Building an antibody Fv against a phage protein, one step at a time

Target, a phage protein: MATKARIGLLTKNHTAQTIEVAYEGYPEYTGELLKKHFKSSKEIRALLQKGDIIQLEDSLDKIEHDDLQGNAQQHRFIGDISQLAEDTLAGYIYLFQESDRTWYLLEEGEMKNI
Starting design, an antibody Fv with each chain numbered sequentially from its own first residue: VH: EVQLVESGGGLVQPKGSLKLSCAASGFTFSSYAMNWVRQAPGKGLEWVARIRGKSNSYVTYYADSVKDRFTISRDDSQSMLYLQMNNLKTEDTAMYYCVRHGSNYWGQGTSVTVSS VL: DIQMTQSPASLSASVGETVTITCRASGNIKRLVAWFQQKQGKSPQLLVYNAALLVDGVPSRFSGSGSGTQYSLKINSLQPEDFGSYYCQHSRNEPYTFGGGTKLEIK

In silico complex, binder last:
Amino acid sequence: MATKARIGLLTKNHTAQTIEVAYEGYPEYTGELLKKHFKSSKEIRALLQKGDIIQLEDSLDKIEHDDLQGNAQQHRFIGDISQLAEDTLAGYIYLFQESDRTWYLLEEGEMKNI
Amino acid sequence: EVQLVESGGGLVQPKGSLKLSCAASGFTFSSYAMNWVRQAPGKGLEWVARIRGKSNSYVTYYADSVKDRFTISRDDSQSMLYLQMNNLKTEDTAMYYCVRHGSNYWGQGTSVTVSS
Amino acid sequence: DIQMTQSPASLSASVGETVTITCRASGNIKRLVAWFQQKQGKSPQLLVYNAALLVDGVPSRFSGSGSGTQYSLKINSLQPEDFGSYYCQHSRNEPYTFGGGTKLEIK
């Protein structure tokens, strides 16, 4: 199913770096894979270095860059993290909060556990 | 710039009704859950009600203290949030705030006084 | 329902001191906690979300911490503008209950 998502790393300096996922962006697929297999800033930064991806897989070496899409985007939040939702067309936005090493879902302007 | 502006407060007798409104601007209203929070004079904050956005089928939630008396609703085409308050009690006297949780947008509040 | 027990209810401190306000949740809220400041006659303002993330523009002398059921807001080097009331709120699941509040008075 073609369900777009955005995956990112949220830093304490009010910035995020994100990439798009073209397919299977649902929490039951992409969210579970992130929670199980992408658990450190190092792993997430390596994922983001691939740029936009076709679909998340359970390991970095199985994940293909979407050659028709761009590289990771940088975001700065001057007062409002929900701006990601306003600036993207993603159905789901997953953020790894670097300070507590935990994945969150940004939904309806609110951070939720995944 | 996000703005939330409440209106419709006033003085009402016990067992009476009142409908509060909140006009929202500066964001894609239908994409956000919205909340009412109240504060009785000299007291702390109390969460009152919540309504989910379009993608979550507008599901509603209420504090036990207001359940079956208050109804939260929204009109996404007008970017309006509402709180219908029925069978009002003196303990409902408070400042009522319209809130978009998560990103901390609060209105300035509208005052409700329930008194004989 | 998850209840938030906030302490202390009131606190007096001098400019330059460090204070800590705590909230205990009756169940694990998995760091989904926010801290608000409210000045007299004003709407509350978010300081911290997700236990430890400062809202952009909040001075770095504010910090949040905690996990599980125990959370804290710390204010280093108090300034005159820090007086007011402080509230925690969880957003683990509805109802999104608040702590009872802490009134911070500057000596």

Every structure and every effect on binding described here is computed by a prediction model, not measured in a laboratory.

1. The first design puts serine in place of VH Ala33, and it is predicted to weaken binding sharply. The starting design remains the current lead. Ala33 sits in CDR-H1, where its small side chain rests against the target's Glu108. With serine the model gives no trustworthy placement of the antibody, so there are no new contacts to compare. Serine is only a little larger and more polar than alanine; the contacts don't explain why so small a change should cost so much.

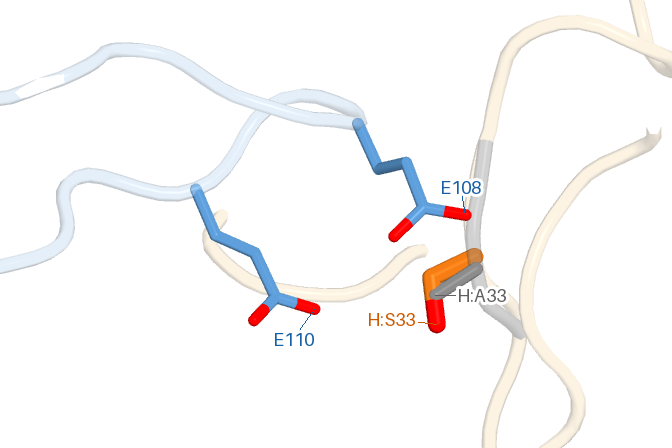
Serine (orange) in place of VH Ala33 (gray), laid onto the earlier design's pose, with the target's Glu108 and Glu110 in blue. In every panel, a dashed line is a polar contact in that particular model; the text counts only contacts that most of the models share.

2. Next comes tyrosine in place of VH Ser103, in CDR-H3. This design is expected to be a far weaker binder, and the current lead is unchanged. Ser103 lies against the target's Asp80, a neighbor it shares with VH Tyr105. Once tyrosine is there, the predicted complex is too uncertain to read. A likely reason is size: a bulky aromatic ring may not fit where a small serine did.

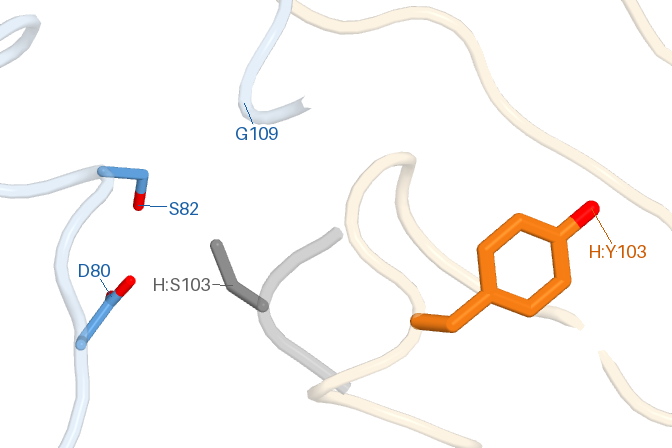
Tyrosine in place of VH Ser103, laid onto the earlier design's pose, with the target's Asp80, Ser82 and Gly109.

3. Two VH substitutions are made together: leucine in place of Phe27 and asparagine in place of Arg100. The pair is expected to reduce affinity greatly, so it is not carried forward. Phe27, in CDR-H1, only grazes the target's Glu86. Arg100, in CDR-H3, does more, forming a salt bridge with the target's Asp80 and a hydrogen bond to Ser82. Asparagine has no charge with which to keep that salt bridge, which may be part of the problem. The binding mode is not confidently predicted, though, and this design cannot divide the blame between the two changes.

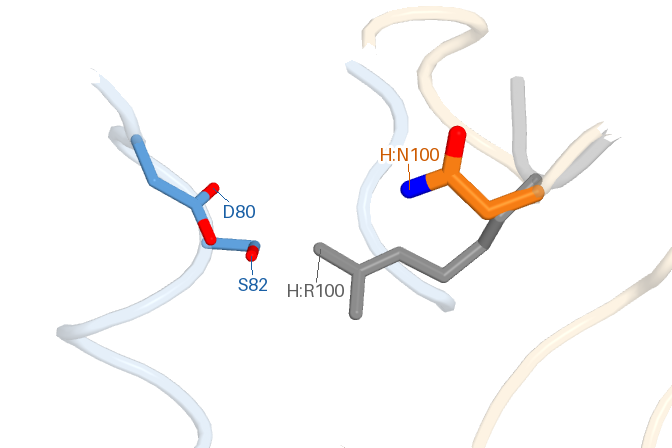
Asparagine in place of VH Arg100, laid onto the earlier design's pose, with the target's Asp80 and Ser82.

4. Attention moves to CDR-L1, with arginine in place of VL Lys30 and histidine in place of VL Arg31. Together they are predicted to strengthen binding, and this design becomes the current lead. Residue 30 still lies against the target's Asn113 and now adds a hydrogen bond from its own backbone. Residue 31 still touches the target's Asp100, but the salt bridge that arginine made there is gone. Elsewhere, the backbone of VL Asn50 gains a hydrogen bond to the target's Gln97. The extra hydrogen bonds may outweigh the lost salt bridge, but the pair doesn't show which substitution matters more.

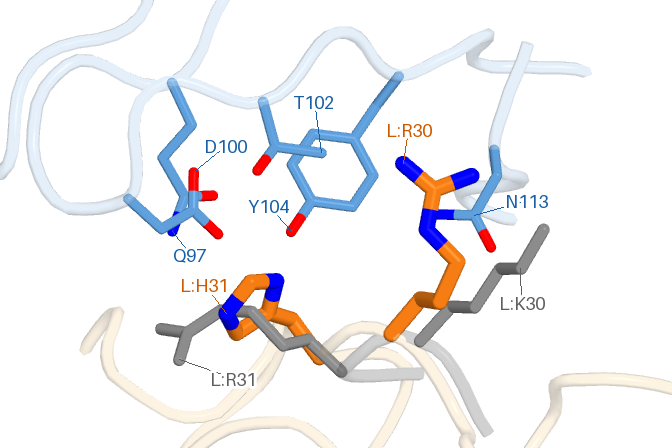
Arginine in place of VL Lys30 and histidine in place of VL Arg31, with the target's Gln97, Asp100, Thr102, Tyr104 and Asn113.

5. Threonine in place of VL Ile29 is expected to leave affinity about where it was, and the current lead stays. This CDR-L1 residue has only a marginal contact with the target's Asn113, before and after. The backbone hydrogen bond from VL Asn50 to Gln97 disappears, with no clear predicted penalty. A side chain this far from the target probably has little direct say in binding.

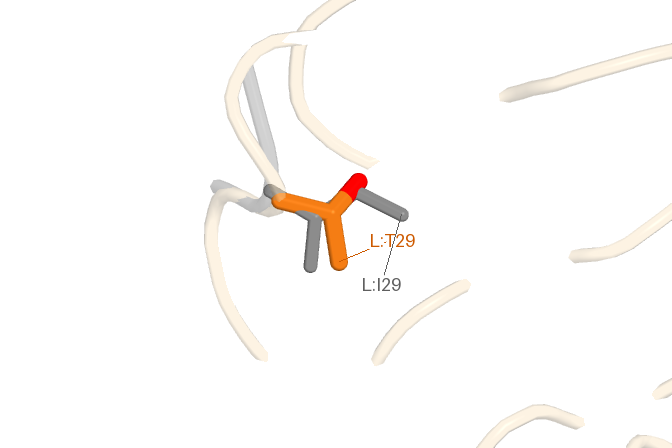
Threonine in place of VL Ile29, with no target residue close enough to be drawn.

6. This design combines methionine in place of VH Ala33 with aspartate in place of VL Val55. It is predicted to weaken binding severely, and the current lead holds. Ala33 again starts out against the target's Glu108, while Val55, in CDR-L2, makes slight contact with His14 and Gly79. The model cannot settle on a pose for the pair. Methionine is much longer than alanine and could crowd this spot, but the new negative charge on VL may also contribute.

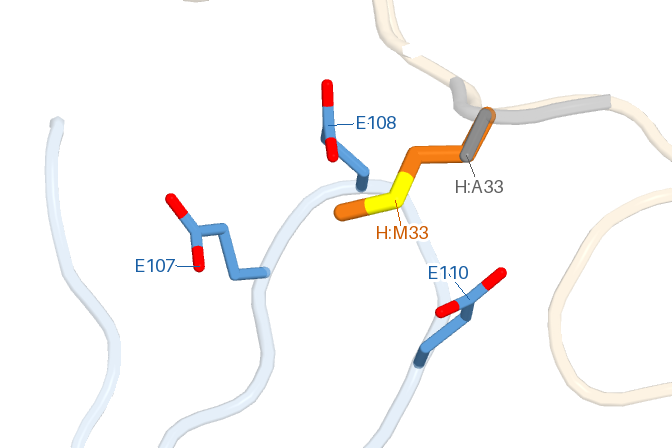
Methionine in place of VH Ala33, laid onto the earlier design's pose, with the target's Glu107, Glu108 and Glu110.

7. Phenylalanine in place of VH His101, in CDR-H3, is expected to enhance affinity. It is carried forward as the current lead. Both side chains lie against the target's Glu110, so the contact partner doesn't change. Several contacts nearby are in fact lost: VH Ala33 no longer touches Glu108, and VH Asn56 gives up a hydrogen bond to Glu107 and its packing against Glu108. The listed contacts therefore don't account for the gain. One possibility is that a larger, nonpolar ring simply fills this position better.

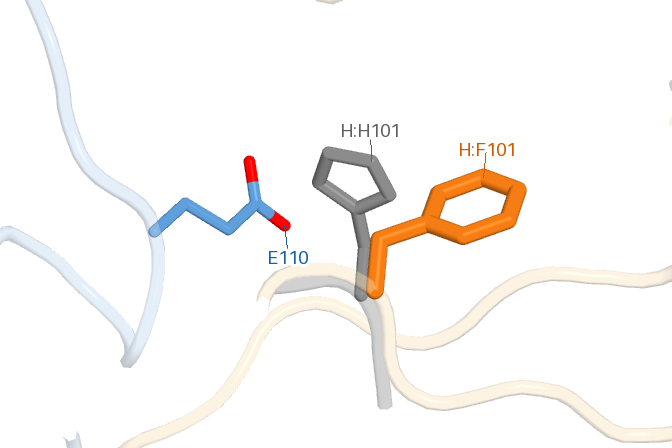
Phenylalanine in place of VH His101, with the target's Glu110.

8. Tyrosine in place of VH Arg50, in CDR-H2, is expected to make a much weaker binder, and the current lead is kept. Arg50 forms a salt bridge with the target's Glu110, although it also sits near the positively charged Lys112. Tyrosine would relieve that repulsion, but it cannot form the salt bridge. Losing the charge pair is the likelier cause, though no reliable pose is available to confirm it.

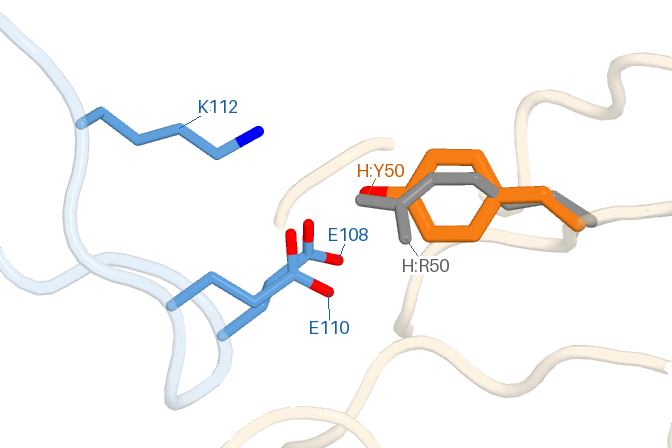
Tyrosine in place of VH Arg50, laid onto the earlier design's pose, with the target's Glu108, Glu110 and Lys112.

9. Serine in place of VL Arg30 shortens one of the side chains introduced in CDR-L1. Predicted binding is essentially unchanged, so the current lead stays. Arg30 lies against the target's Asn113 and has a backbone hydrogen bond to it. Serine loses both, keeping only faint contact with Asn113 and Tyr104. The long side chain therefore seems to add little to the predicted affinity here.

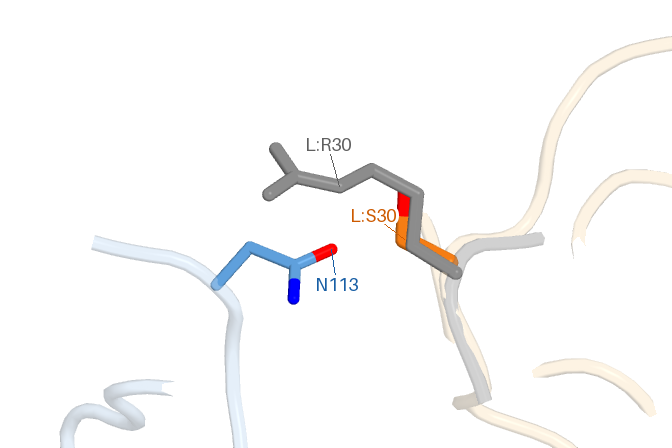
Serine in place of VL Arg30, with the target's Asn113.

10. Glutamate in place of VH Gly53 is paired with glycine in place of VL Leu53. The pair is predicted to weaken binding drastically and is dropped. In CDR-H2, the backbone of Gly53 hydrogen-bonds to the target's Glu108; a glutamate here would bring negative charge close to negative charge. In CDR-L2, Leu53 lies against the target's Lys12 and Gln97, and glycine has no side chain to replace it. Either change could do harm, and without a dependable pose the two can't be separated.

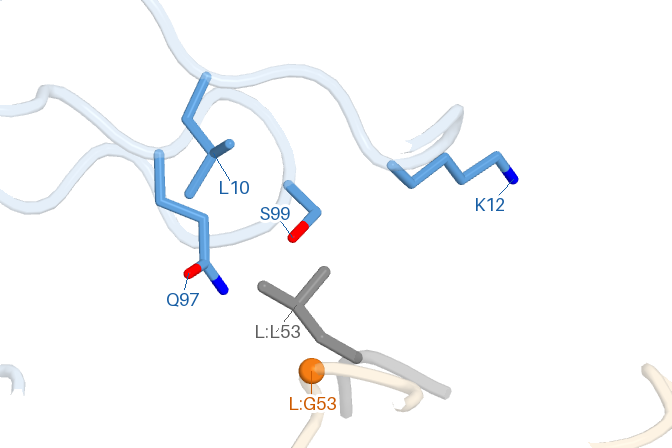
Glycine in place of VL Leu53, laid onto the earlier design's pose, with the target's Leu10, Lys12, Gln97 and Ser99.

11. Asparagine in place of VH Ser31 and valine in place of VL Ile29 are tried together. Affinity is expected to hold steady, and the current lead remains. Ser31, in CDR-H1, has a slight contact with the target's Glu108; asparagine reaches Glu86 as well, just as lightly. Valine keeps the faint touch on Asn113. A backbone hydrogen bond from VL Leu54 to His14 is lost. Both positions lie at the margin of the interface, which fits the small effect.

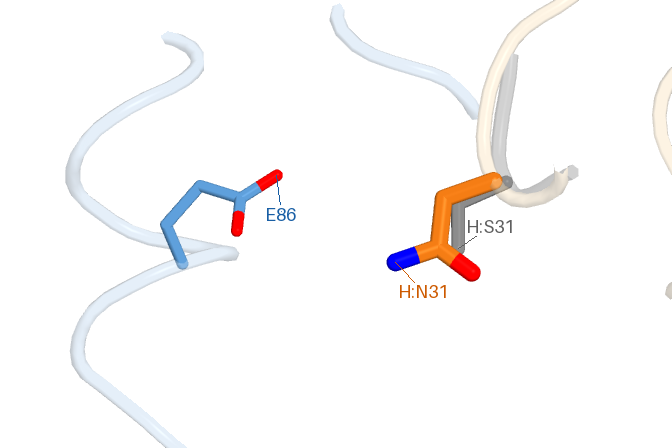
Asparagine in place of VH Ser31, with the target's Glu86.

12. Lysine in place of VL Arg30 restores the starting residue at this position. The design is predicted to bind about as well as the current lead, which is retained. Lysine keeps both the packing against the target's Asn113 and the backbone hydrogen bond to it. The two side chains are both long and positively charged, so near equivalence is unsurprising.

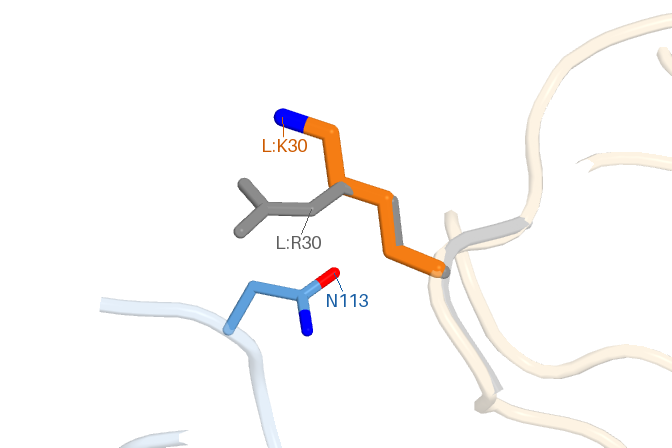
Lysine in place of VL Arg30, with the target's Asn113.

13. Tryptophan in place of VH Tyr32, in CDR-H1, is expected to bring no real change in affinity, and the current lead stands. Tyr32 lies against the target's Ser82, Glu108 and Gly109 and hydrogen-bonds to Glu86. Tryptophan loses that hydrogen bond but spreads over Ala85 and Glu86 too. Around it, VH Arg100 trades its salt bridge with Asp80 for one with Glu86. The broader aromatic contact may offset the lost hydrogen bond.

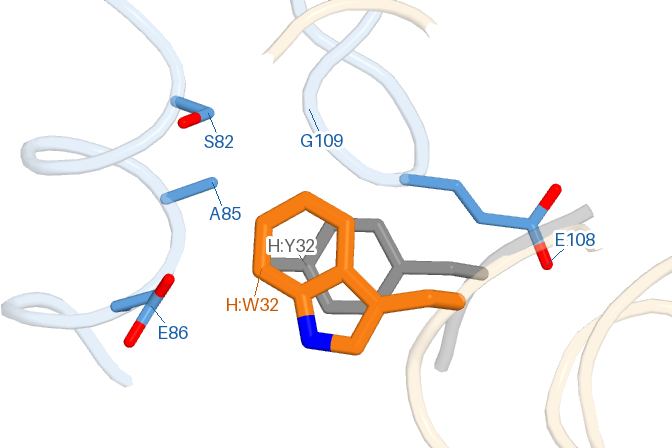
Tryptophan in place of VH Tyr32, with the target's Ser82, Ala85, Glu86, Glu108 and Gly109.

14. Lysine in place of VH Arg52, in CDR-H2, is predicted to weaken binding sharply. The current lead is untouched. Arg52 forms salt bridges with the target's Glu107 and Glu108 and lies against Glu108, with Lys112 close by. Lysine has the same positive charge, so charge alone cannot explain the drop. Arginine's larger, flatter charged group may suit two acidic neighbors better, but the uncertain pose leaves that open.

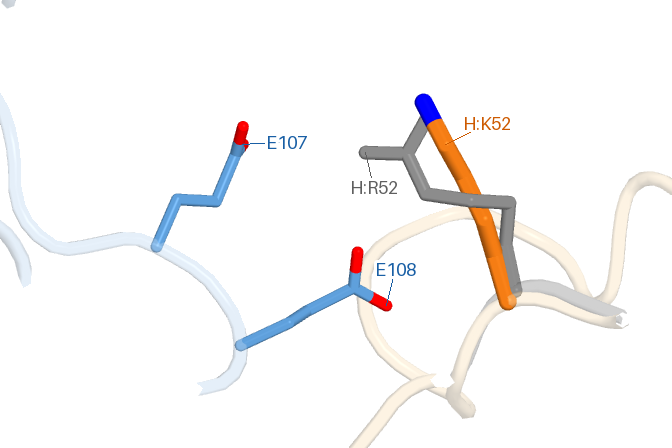
Lysine in place of VH Arg52, laid onto the earlier design's pose, with the target's Glu107 and Glu108.

15. Two CDR-L1 substitutions, valine in place of VL Ile29 and leucine in place of VL Val33, are expected to leave affinity much the same. The current lead is not replaced. Residue 29 has only its usual slight contact with the target's Asn113, and residue 33 has no lasting contact with the target in either form. These are swaps among nonpolar side chains away from the main contacts, so a small effect is reasonable.

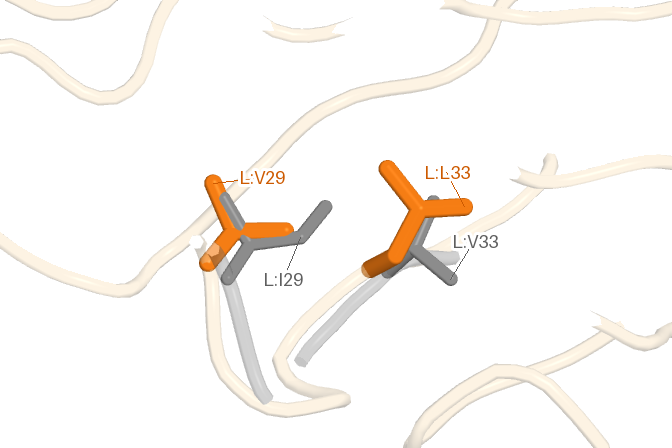
Valine in place of VL Ile29 and leucine in place of VL Val33, with no target residue close enough to be drawn.

16. Threonine in place of VH Arg100 is expected to be a far weaker binder, and the current lead is kept. This time the substitution stands alone and its contacts can be read. The salt bridge with the target's Asp80 and the hydrogen bond to Ser82 both vanish, and threonine makes no lasting contact of its own. New contacts from VH Tyr32 to Glu86 and VH Ala33 to Glu108, plus a hydrogen bond from VH Asn56 to Glu107, don't make up for it. Losing arginine's charge and reach is the plausible cause.

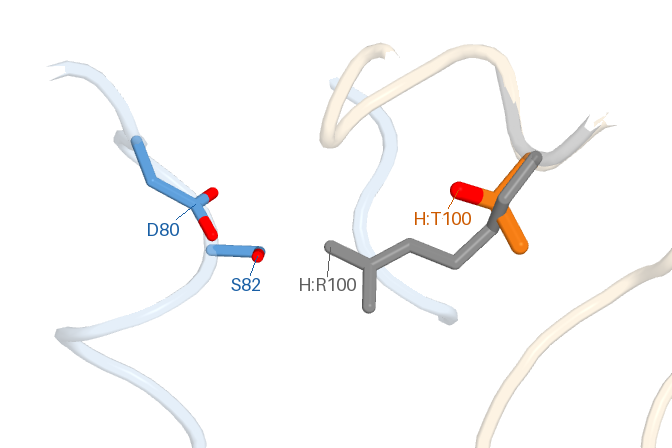
Threonine in place of VH Arg100, with the target's Asp80 and Ser82.

17. Asparagine in place of VH Phe101 is combined with asparagine in place of VL Leu53. The pair is predicted to weaken binding, and the current lead stays in place. Asn101 still lies against the target's Glu110 and even gains hydrogen bonds to it and to the backbone of Glu108. Asn53 gains one to Gln97 but no longer touches Lys12. Hydrogen bonds from VH Arg100 to Ser82 and from VL Asn50 to Gln97 are lost. Polar side chains may be poor substitutes for these two nonpolar ones, though their separate effects are unknown.

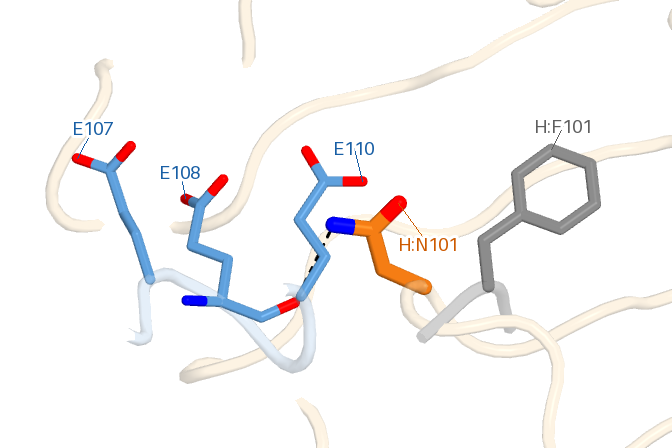
Asparagine in place of VH Phe101, with the target's Glu107, Glu108 and Glu110.

The best design overall is the one carrying arginine at VL 30, histidine at VL 31 and phenylalanine at VH 101. It is expected to be a stronger binder than the starting design, with moderate confidence in its predicted interface.

Final design, VH and VL: VH: EVQLVESGGGLVQPKGSLKLSCAASGFTFSSYAMNWVRQAPGKGLEWVARIRGKSNSYVTYYADSVKDRFTISRDDSQSMLYLQMNNLKTEDTAMYYCVRFGSNYWGQGTSVTVSS VL: DIQMTQSPASLSASVGETVTITCRASGNIRHLVAWFQQKQGKSPQLLVYNAALLVDGVPSRFSGSGSGTQYSLKINSLQPEDFGSYYCQHSRNEPYTFGGGTKLEIK

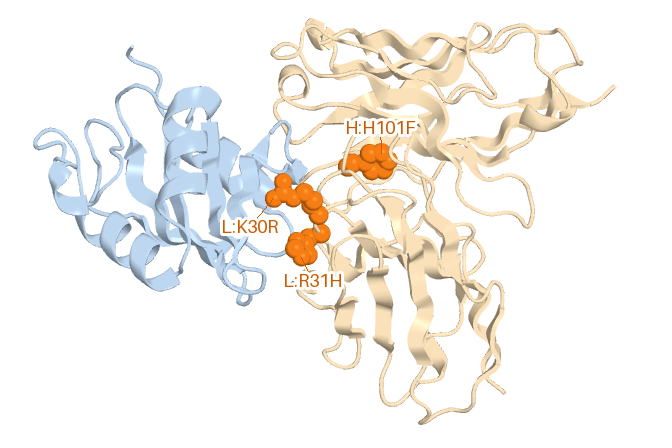
The whole final complex, with the target in pale blue, the antibody in pale orange and the side chains that differ from the start as orange spheres.

What this target wants, as far as the predictions go, is positive charge from VH placed against its acidic patches. Arg100 has the clearest case: threonine alone is sharply worse, and asparagine fails too, alongside a second change. Arg50 faces Glu110 and does not tolerate tyrosine. Arg52 faces Glu107 and Glu108, and even lysine is a poor replacement, so the predictions favor arginine itself.

At VH 101, next to Glu110, they favor phenylalanine over histidine. Asparagine looks worse there despite new hydrogen bonds, but it was tested only with a VL change. VH 32 accepts either tyrosine or tryptophan, so a large aromatic side chain seems to be enough.

Small residues are best left alone at VH 33 and VH 103. Serine at 33 and tyrosine at 103 are each sharply unfavorable, and methionine at 33 fails in a pair. Glutamate at VH 53, close to Glu108, is also best avoided, as is trimming VL Leu53, though neither was tested alone.

VL is more forgiving in CDR-L1. Position 30 takes arginine, lysine or serine with little predicted difference, which hints that histidine at 31 matters more in the improved pair, though it was never tested by itself. Positions 29 and 33 accept modest changes, leaving them free for other design goals.